Editing a nanobody against a bacterial response regulator

Our target is a response regulator from Gammaproteobacteria, possibly a single domain of it: MSEHTDILSDAERAALAAVSAPPPARPVVLVVDDNPVNSEALMLYLKSKGIDGMTADGAQEALFKLHWEPRIALMITDLRMQPEDGLYLIHKVREMQEADRAALSIIVVSGDTDVKEAVDVMHLGVVDFLLKPVDLAKLLELVKRELKLA

Our starting nanobody, numbered sequentially along its chain, is: QVQLVETGGGLVQAGGSLRLSCVASGGSFSIIDMGWFRQAPGKERDFVAGISFSGDFIYYQDSVKGRFTISRDNAKNTVYLQMNSLKPEDTAVYYCKAVITYDWDPTREINVWGRGTLVTVSS

Folding the sequences together gives this model.
């Protein structure tokens, strides 16, 4: 049973549905890495290609922003993070109450070759798993495809 | 059952200030993130500001950065929104939102909304 207290009017519900149907003019990519140098660098690269980005320094900040920033349309997350890792983050996203949040497109990046972890990640329905060092051209192609950009 | 009650709305002239409060009551809280949305007449509900339970994460809509400050008092289960340099386009019903999660049941989250408080900024 949902514990959600819903005070939205019918007009407010219709407005939320309308925002979900066609994408907003400015979707945002959330870049998650517990090393802010890495996340900031990738965010700046995406911005240089005309793609709006924001960062989170770990799983808890990422979950926070996903609850509060509805423009986030894609998440790129590292697996190796402290104190909670990328697998934890993806699980929590898939468990979110809002269906469009639970179905969020996720690209995973890892510097490690842990095949078992990669299999677990793929079972959570991520878009792709990329090994570091990240092929930025491939990443950009994936991002544009997921955001439905030219 | 958790309830959110907003207070502090009213009429203010452009350039003025208001401080909104939202009190969460009526339940056991493990982790409660709180924040504000607003809805202007004939417009969609829009995000304003959010703050995590620990206070470590704060996020503002770009249009309010530098003018609005969110803060919280966990002893009172209260979130505050200090709104300075108010503009007529800030006129809206301001809704408090809470996202509650539980340490003992990490798969469970609850989203709760307040009834809103009206802020009117006259030119």
């Amino acid at each position: 049973m949902s514990e959600h207290t819903d005070i939205l009017s019918d007009a407010e519900r219709a407005a939320l549905a309308a925002v979900s149907a066609p994408p907003p003019a400015r979707p945002v990519v959330l870049v998650v890495d517990d090393n802010p140098v890495n996340s900031e660098a990738l965010m700046l690269y995406l911005k240089s290609k005309g793609i709006d980005g924001m960062t989170a320094d770990g799983a808890q900040e990422a979950l926070f922003k996903l609850h509060w920033e509805p423009r986030i349309a894609l998440m790129i997350t590292d697996l190796r993070m402290q104190p909670e890792d990328g697998l934890y983050l993806i699980h929590k996203v898939r468990e979110m109450q809002e269906a469009d949040r639970a179905a969020l497109s996720i690209i995973v990046v890892s510097g490690d070759t842990d095949v078992k972890e990669a299999v677990d990640v793929m079972h959570l329905g991520v878009v792709d798993f990329l090994l570091k060092p990240v092929d930025l051209a491939k990443l950009l192609e994936l991002v544009k495809r997921e955001l439905k950009l030219a | 059952q958790v309830q959110l009650v907003e207070t502090g709305g009213g009429l203010v002239q452009a350039g003025g200030s208001l401080r909104l409060s939202c009190v969460a009551s009526g339940g056991s809280f493990s982790i409660i993130d709180m924040g504000w949305f607003r809805q202007a007449p004939g417009k969609e509900r829009d995000f304003v500001a959010g703050i995590s339970f620990s206070g470590d994460f704060i996020y503002y809509q770009d249009s309010v950065k530098g003018r609005f400050t969110i803060s919280r008092d966990n002893a009172k289960n209260t979130v505050y929104l200090q709104m300075n340099s108010l503009k007529p386009e800030d006129t809206a019903v301001y809704y408090c939102k809470a996202v509650i999660t539980y340490d003992w049941d990490p798969t469970r989250e609850i989203n709760v909304w307040g009834r809103g408080t009206l802020v009117t900024v006259s030119s």

The structures here are models, so every effect on binding is a prediction rather than a measurement.

We begin with Gly50Glu, in the binder's CDR2, where the glycine only grazes the target's Phe64 and Trp68. The design ranks far worse than the start, and no reliable binding mode emerges. Glycine has no side chain, and a charged one probably fits poorly against these two aromatic rings.

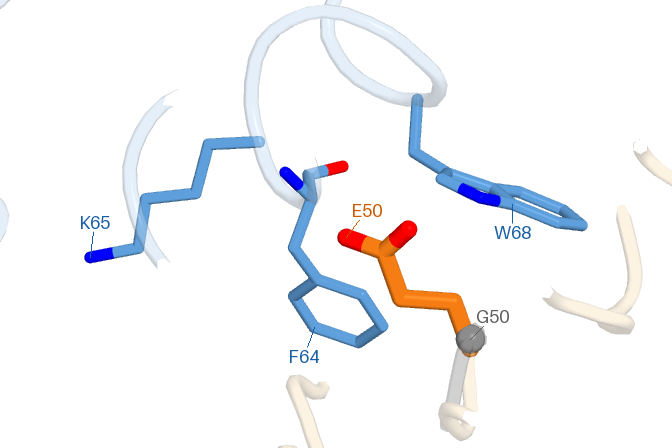
Gly50Glu near the target's Phe64, Lys65 and Trp68, with the old residue in gray, the new in orange and the target in blue. Throughout, dashed lines are the polar contacts of just the one model drawn; the text counts only contacts that most of the models share.

Next comes Gly35Gln, in CDR1, replacing a glycine that just brushes the target's Trp68. This is computed to be strongly unfavorable. The nanobody cannot be placed with confidence, perhaps because glutamine takes space the tryptophan needs.

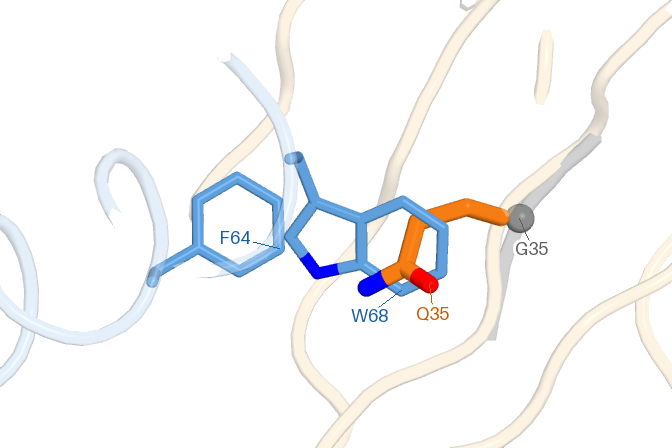
Gly35Gln laid onto the earlier pose, with the target's Phe64 and Trp68.

Gly50Tyr puts an aromatic ring where the glycine skims the target's Phe64 and Trp68. It ranks far below the start, without a dependable pose. Aromatic rings often stack well, but they need room, and there seems to be little here.

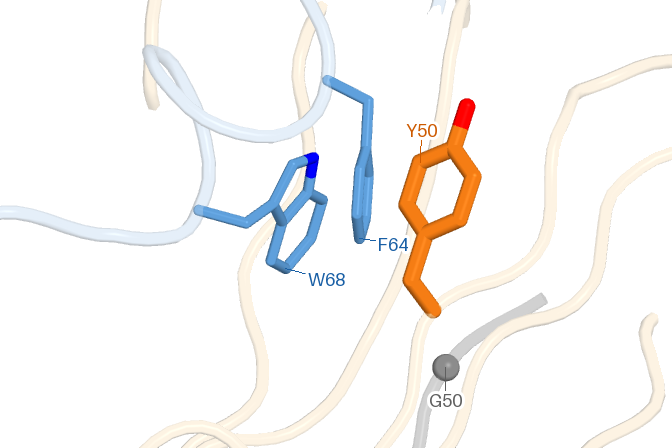
Gly50Tyr beside the target's Phe64 and Trp68.

Gly50Val brings a smaller, nonpolar side chain to the same two target rings. Again the design ranks much worse, and its placement is uncertain. Charged, aromatic and aliphatic replacements all behave alike, which points to size as the problem.

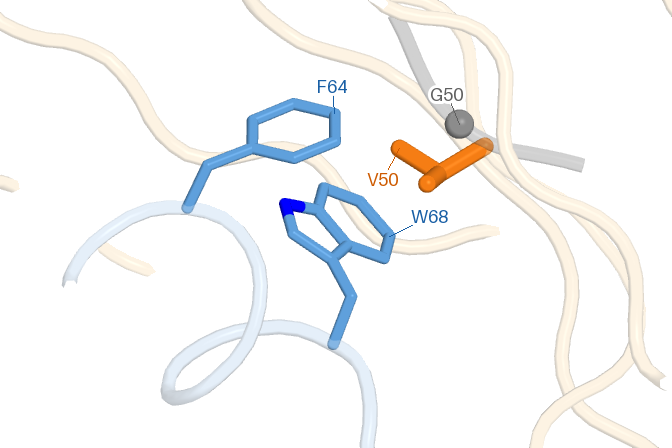
Gly50Val beside the target's Phe64 and Trp68.

With Gly35Met, we return to the CDR1 glycine at the edge of the target's Trp68. The edit is computed to be very unfavorable, leaving no trustworthy complex. Methionine is flexible and usually suits aromatic neighbors, yet it apparently cannot fit.

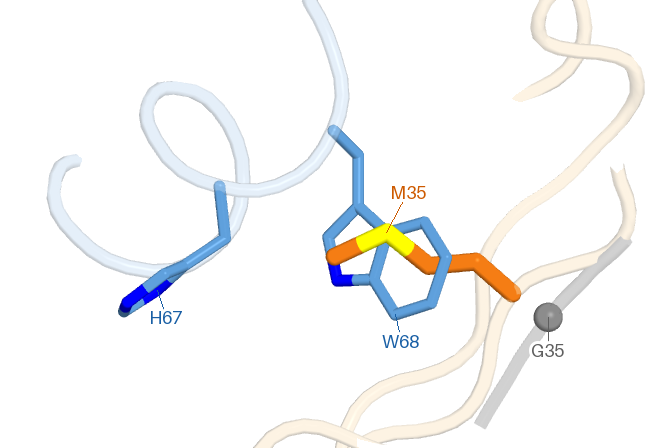
Gly35Met laid onto the earlier pose, with the target's His67 and Trp68.

Gly35Leu swaps that glycine, with its faint contact to Trp68, for a branched hydrophobic residue. The ranking is far worse, and the model finds no convincing arrangement. Glycine's light touch probably reflects a close fit, with no cavity left to fill.

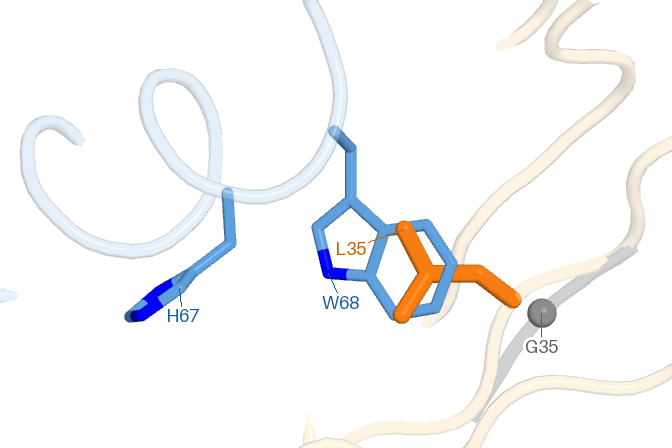
Gly35Leu laid onto the earlier pose, with the target's His67 and Trp68.

Now consider Asp33Trp, also in CDR1, where the aspartate lightly contacts the target's Phe64 and Trp68. This design ranks much worse than the start. Its pose is unreliable, and the bulky indole may simply crowd the target's rings.

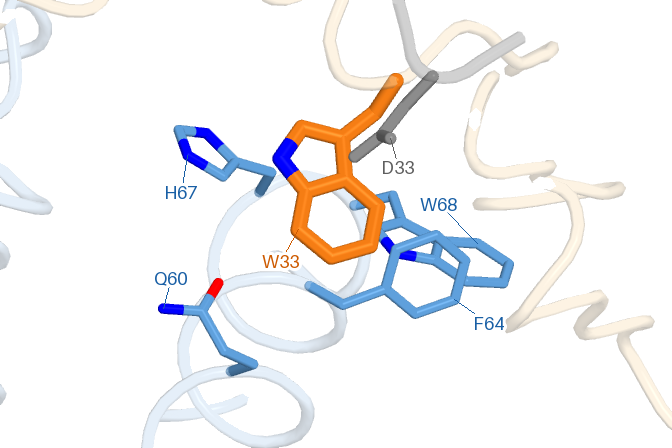
Asp33Trp with the target's Gln60, Phe64, His67 and Trp68.

Tyr59His changes a CDR2 tyrosine that lies against the target's Met54, Phe64 and Glu69 and hydrogen bonds to that glutamate. The edit is computed to be favorable, and this design becomes the running best. Histidine keeps the Met54 contact and the hydrogen bond, but no longer packs against Phe64 or Glu69. Elsewhere, the binder's Asp33 settles against Trp68 and its Phe47 reaches Pro70, while its Thr107 leaves Glu95. The smaller ring may let the surfaces seat more closely.

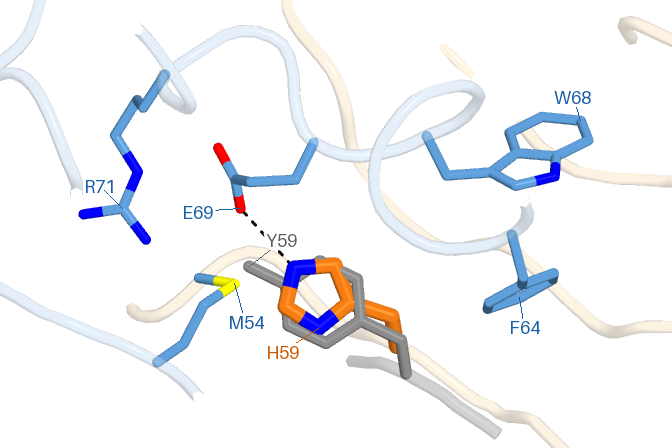
Tyr59His with the target's Met54, Phe64, Trp68, Glu69 and Arg71.

Carrying His59 forward, we make Glu109Tyr in CDR3, where the glutamate both rests against and hydrogen bonds to the target's His67. The design ranks better and takes over as the running best. Tyrosine keeps the packing without the hydrogen bond. The binder's Asn111 gains a hydrogen bond to the target's Glu98, while the backbone of its Pro106 loses one to Lys92. A broad ring plausibly suits His67, and shedding a negative charge may help near the acidic Glu95 and Glu98.

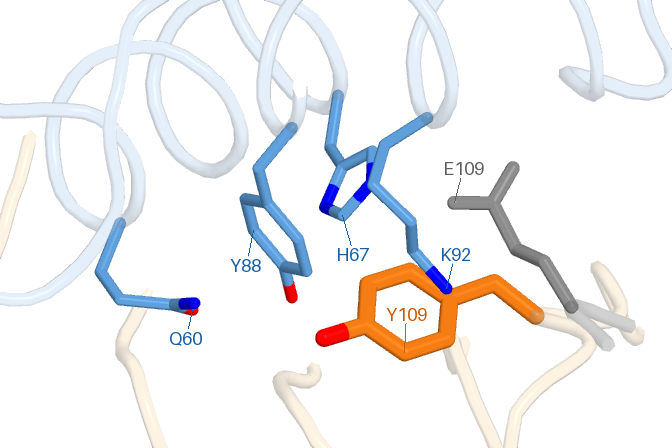
Glu109Tyr with the target's Gln60, His67, Tyr88 and Lys92, the old binder laid onto the new pose.

With His59 and Tyr109 in place, Ser52Ala removes the hydroxyl from a CDR2 serine that sits against the target's Phe64. The ranking is essentially unchanged, so we keep serine. Alanine holds the same contact, and the binder's Asn111 now leans on Gln97. The hydroxyl appears dispensable.

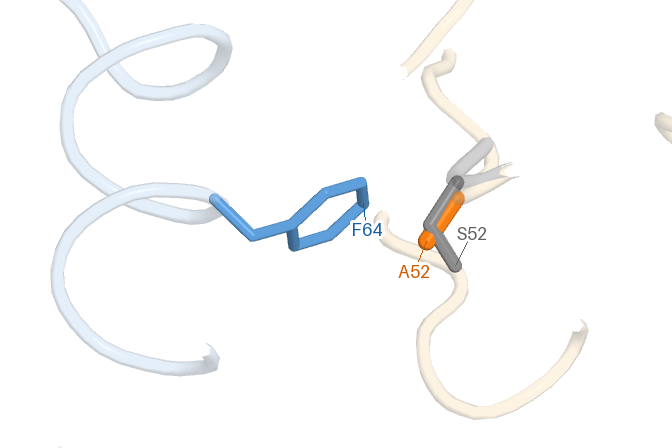
Ser52Ala beside the target's Phe64.

Asn111Gln lengthens the CDR3 amide that hydrogen bonds to the target's Glu98. It ranks about level with the running best and is not retained. Glutamine makes the same bond, suggesting that this target loop accepts either reach.

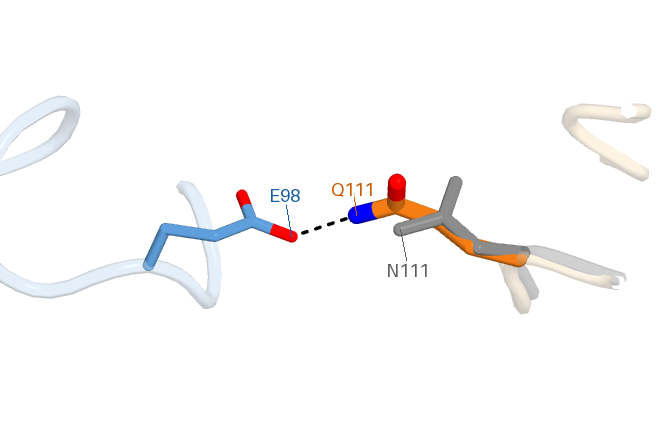
Asn111Gln with the target's Glu98, the old binder laid onto the new pose.

Asp33Lys reverses the charge of an aspartate now nestled against the target's Phe64 and Trp68. The change is computed to be highly unfavorable, and no credible pose remains. Lysine and tryptophan differ chemically but both outsize aspartate, so crowding or loss of the carboxylate could explain both results.

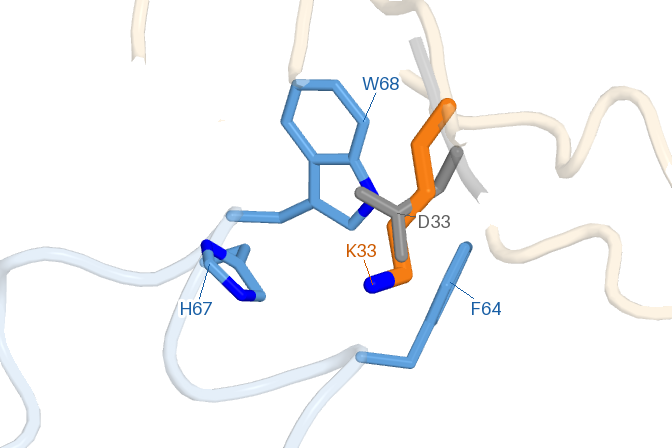
Asp33Lys with the target's Phe64, His67 and Trp68.

Ile110Asn alters a CDR3 residue with no consistent target contact. The edit is computed to be roughly neutral, and isoleucine stays. Asparagine does form a hydrogen bond to the target's Gln97, but an exposed bond may do little more than replace one to water.

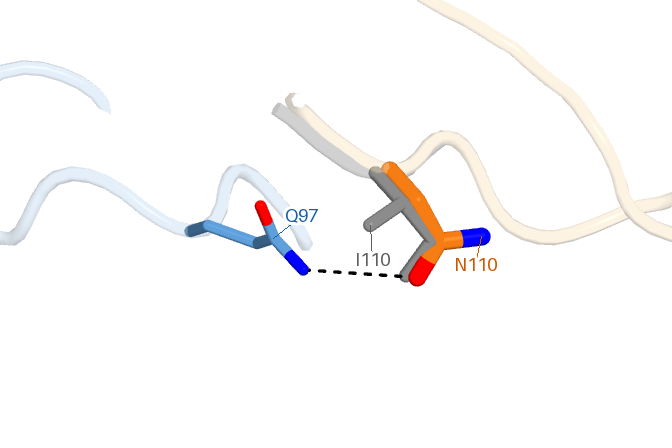
Ile110Asn beside the target's Gln97.

Lys97Leu replaces the binder's CDR3 lysine, which lies along the target's Trp68 and hydrogen bonds to the backbone of His67. This ranks worse than the running best. Leucine still meets Trp68, but the bond is gone and the nanobody shifts position. The lysine's amino group likely helps hold the binder in register.

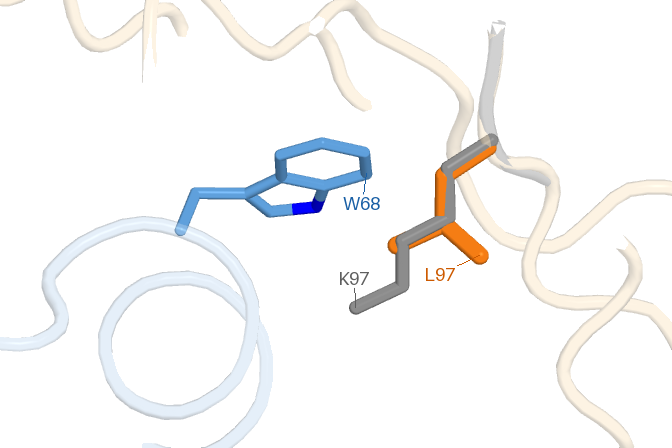
Lys97Leu with the target's Trp68, the old binder laid onto the new pose.

Ser52Thr adds a methyl group to the serine touching the target's Phe64. It is computed to be unfavorable, so serine remains. Threonine still contacts Phe64, and the contacts alone do not explain the drop. Since alanine is tolerated, the branch may be too bulky.

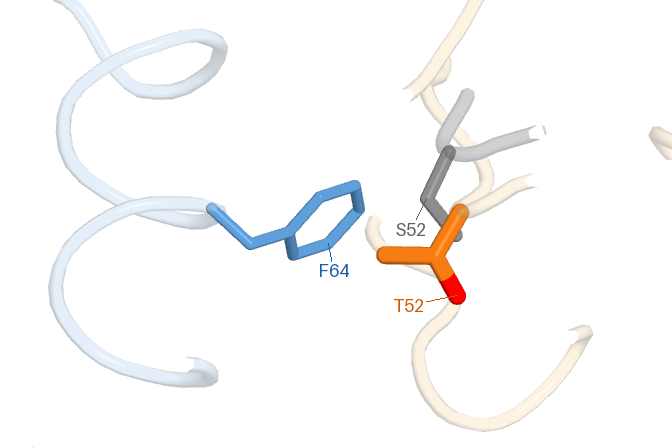
Ser52Thr beside the target's Phe64.

Gly35His introduces a polar ring at the glycine bordering the target's Trp68. The design ranks far worse than the running best and has no well-defined pose. As with glutamine, methionine and leucine, lack of room is the simplest explanation.

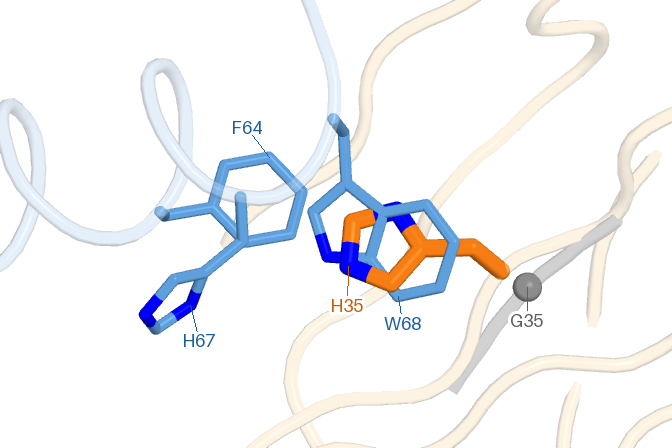
Gly35His laid onto the earlier pose, with the target's Phe64, His67 and Trp68.

Tyr109Lys exchanges the ring resting on the target's His67 for a flexible, positive side chain. This edit is computed to be strongly unfavorable. The binder moves, and lysine makes only glancing contact with His67 and Gln97. Glutamate and tyrosine both pack against His67, so losing that contact probably matters, and the target's nearby Lys92 may repel the new charge.

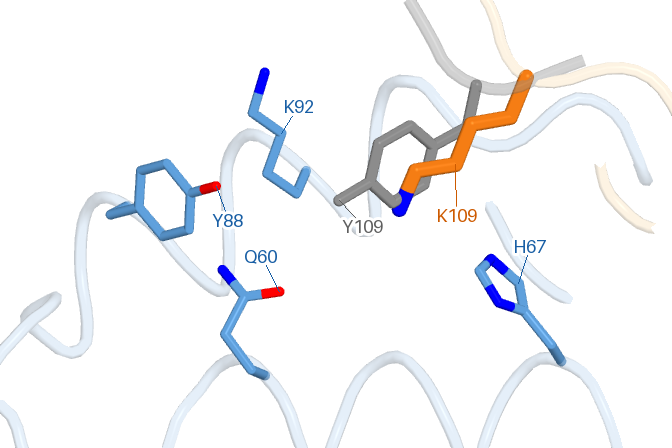
Tyr109Lys with the target's Gln60, His67, Tyr88 and Lys92.

The best design overall is therefore Tyr59His/Glu109Tyr, which ranks far better than the start and has a confidently predicted interface. Its sequence is: QVQLVETGGGLVQAGGSLRLSCVASGGSFSIIDMGWFRQAPGKERDFVAGISFSGDFIHYQDSVKGRFTISRDNAKNTVYLQMNSLKPEDTAVYYCKAVITYDWDPTRYINVWGRGTLVTVSS

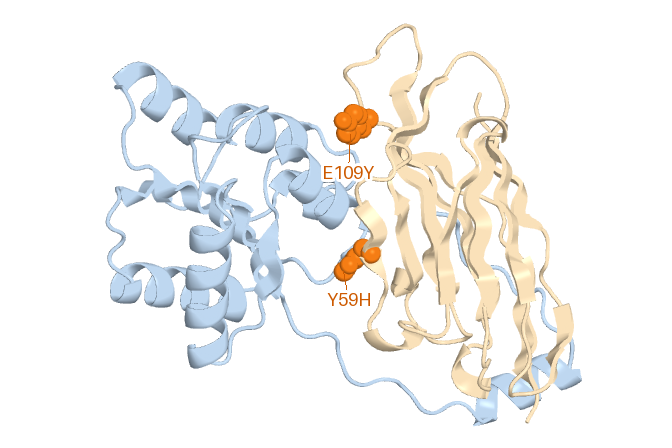
The final complex, with the target in pale blue, the binder in pale orange and the changed side chains as orange spheres.

So what does this target want? The predictions favor a close fit around its helical Phe64, His67 and Trp68. The binder's framework residues Phe37 and Phe47, together with Val99, give Trp68 hydrophobic neighbors, while Phe57 covers Gln60, Glu61 and Phe64. These four are unedited throughout, so their roles are read from the models alone. Close to the target's rings, the predictions favor staying small: glycine at binder positions 35 and 50, aspartate at 33, and serine or alanine at 52.

Around that center, they favor histidine at binder position 59 to meet Met54 and Glu69, lysine at 97 to bond with the His67 backbone, and tyrosine at 109 to lie against the His67 residue's side. Either asparagine or glutamine at 111 can reach Glu98, and an extra hydrogen bond from 110 brings no clear predicted gain. The models argue against adding bulk at 33, 35 or 50, branching at 52, removing the amino group at 97 and placing lysine at 109.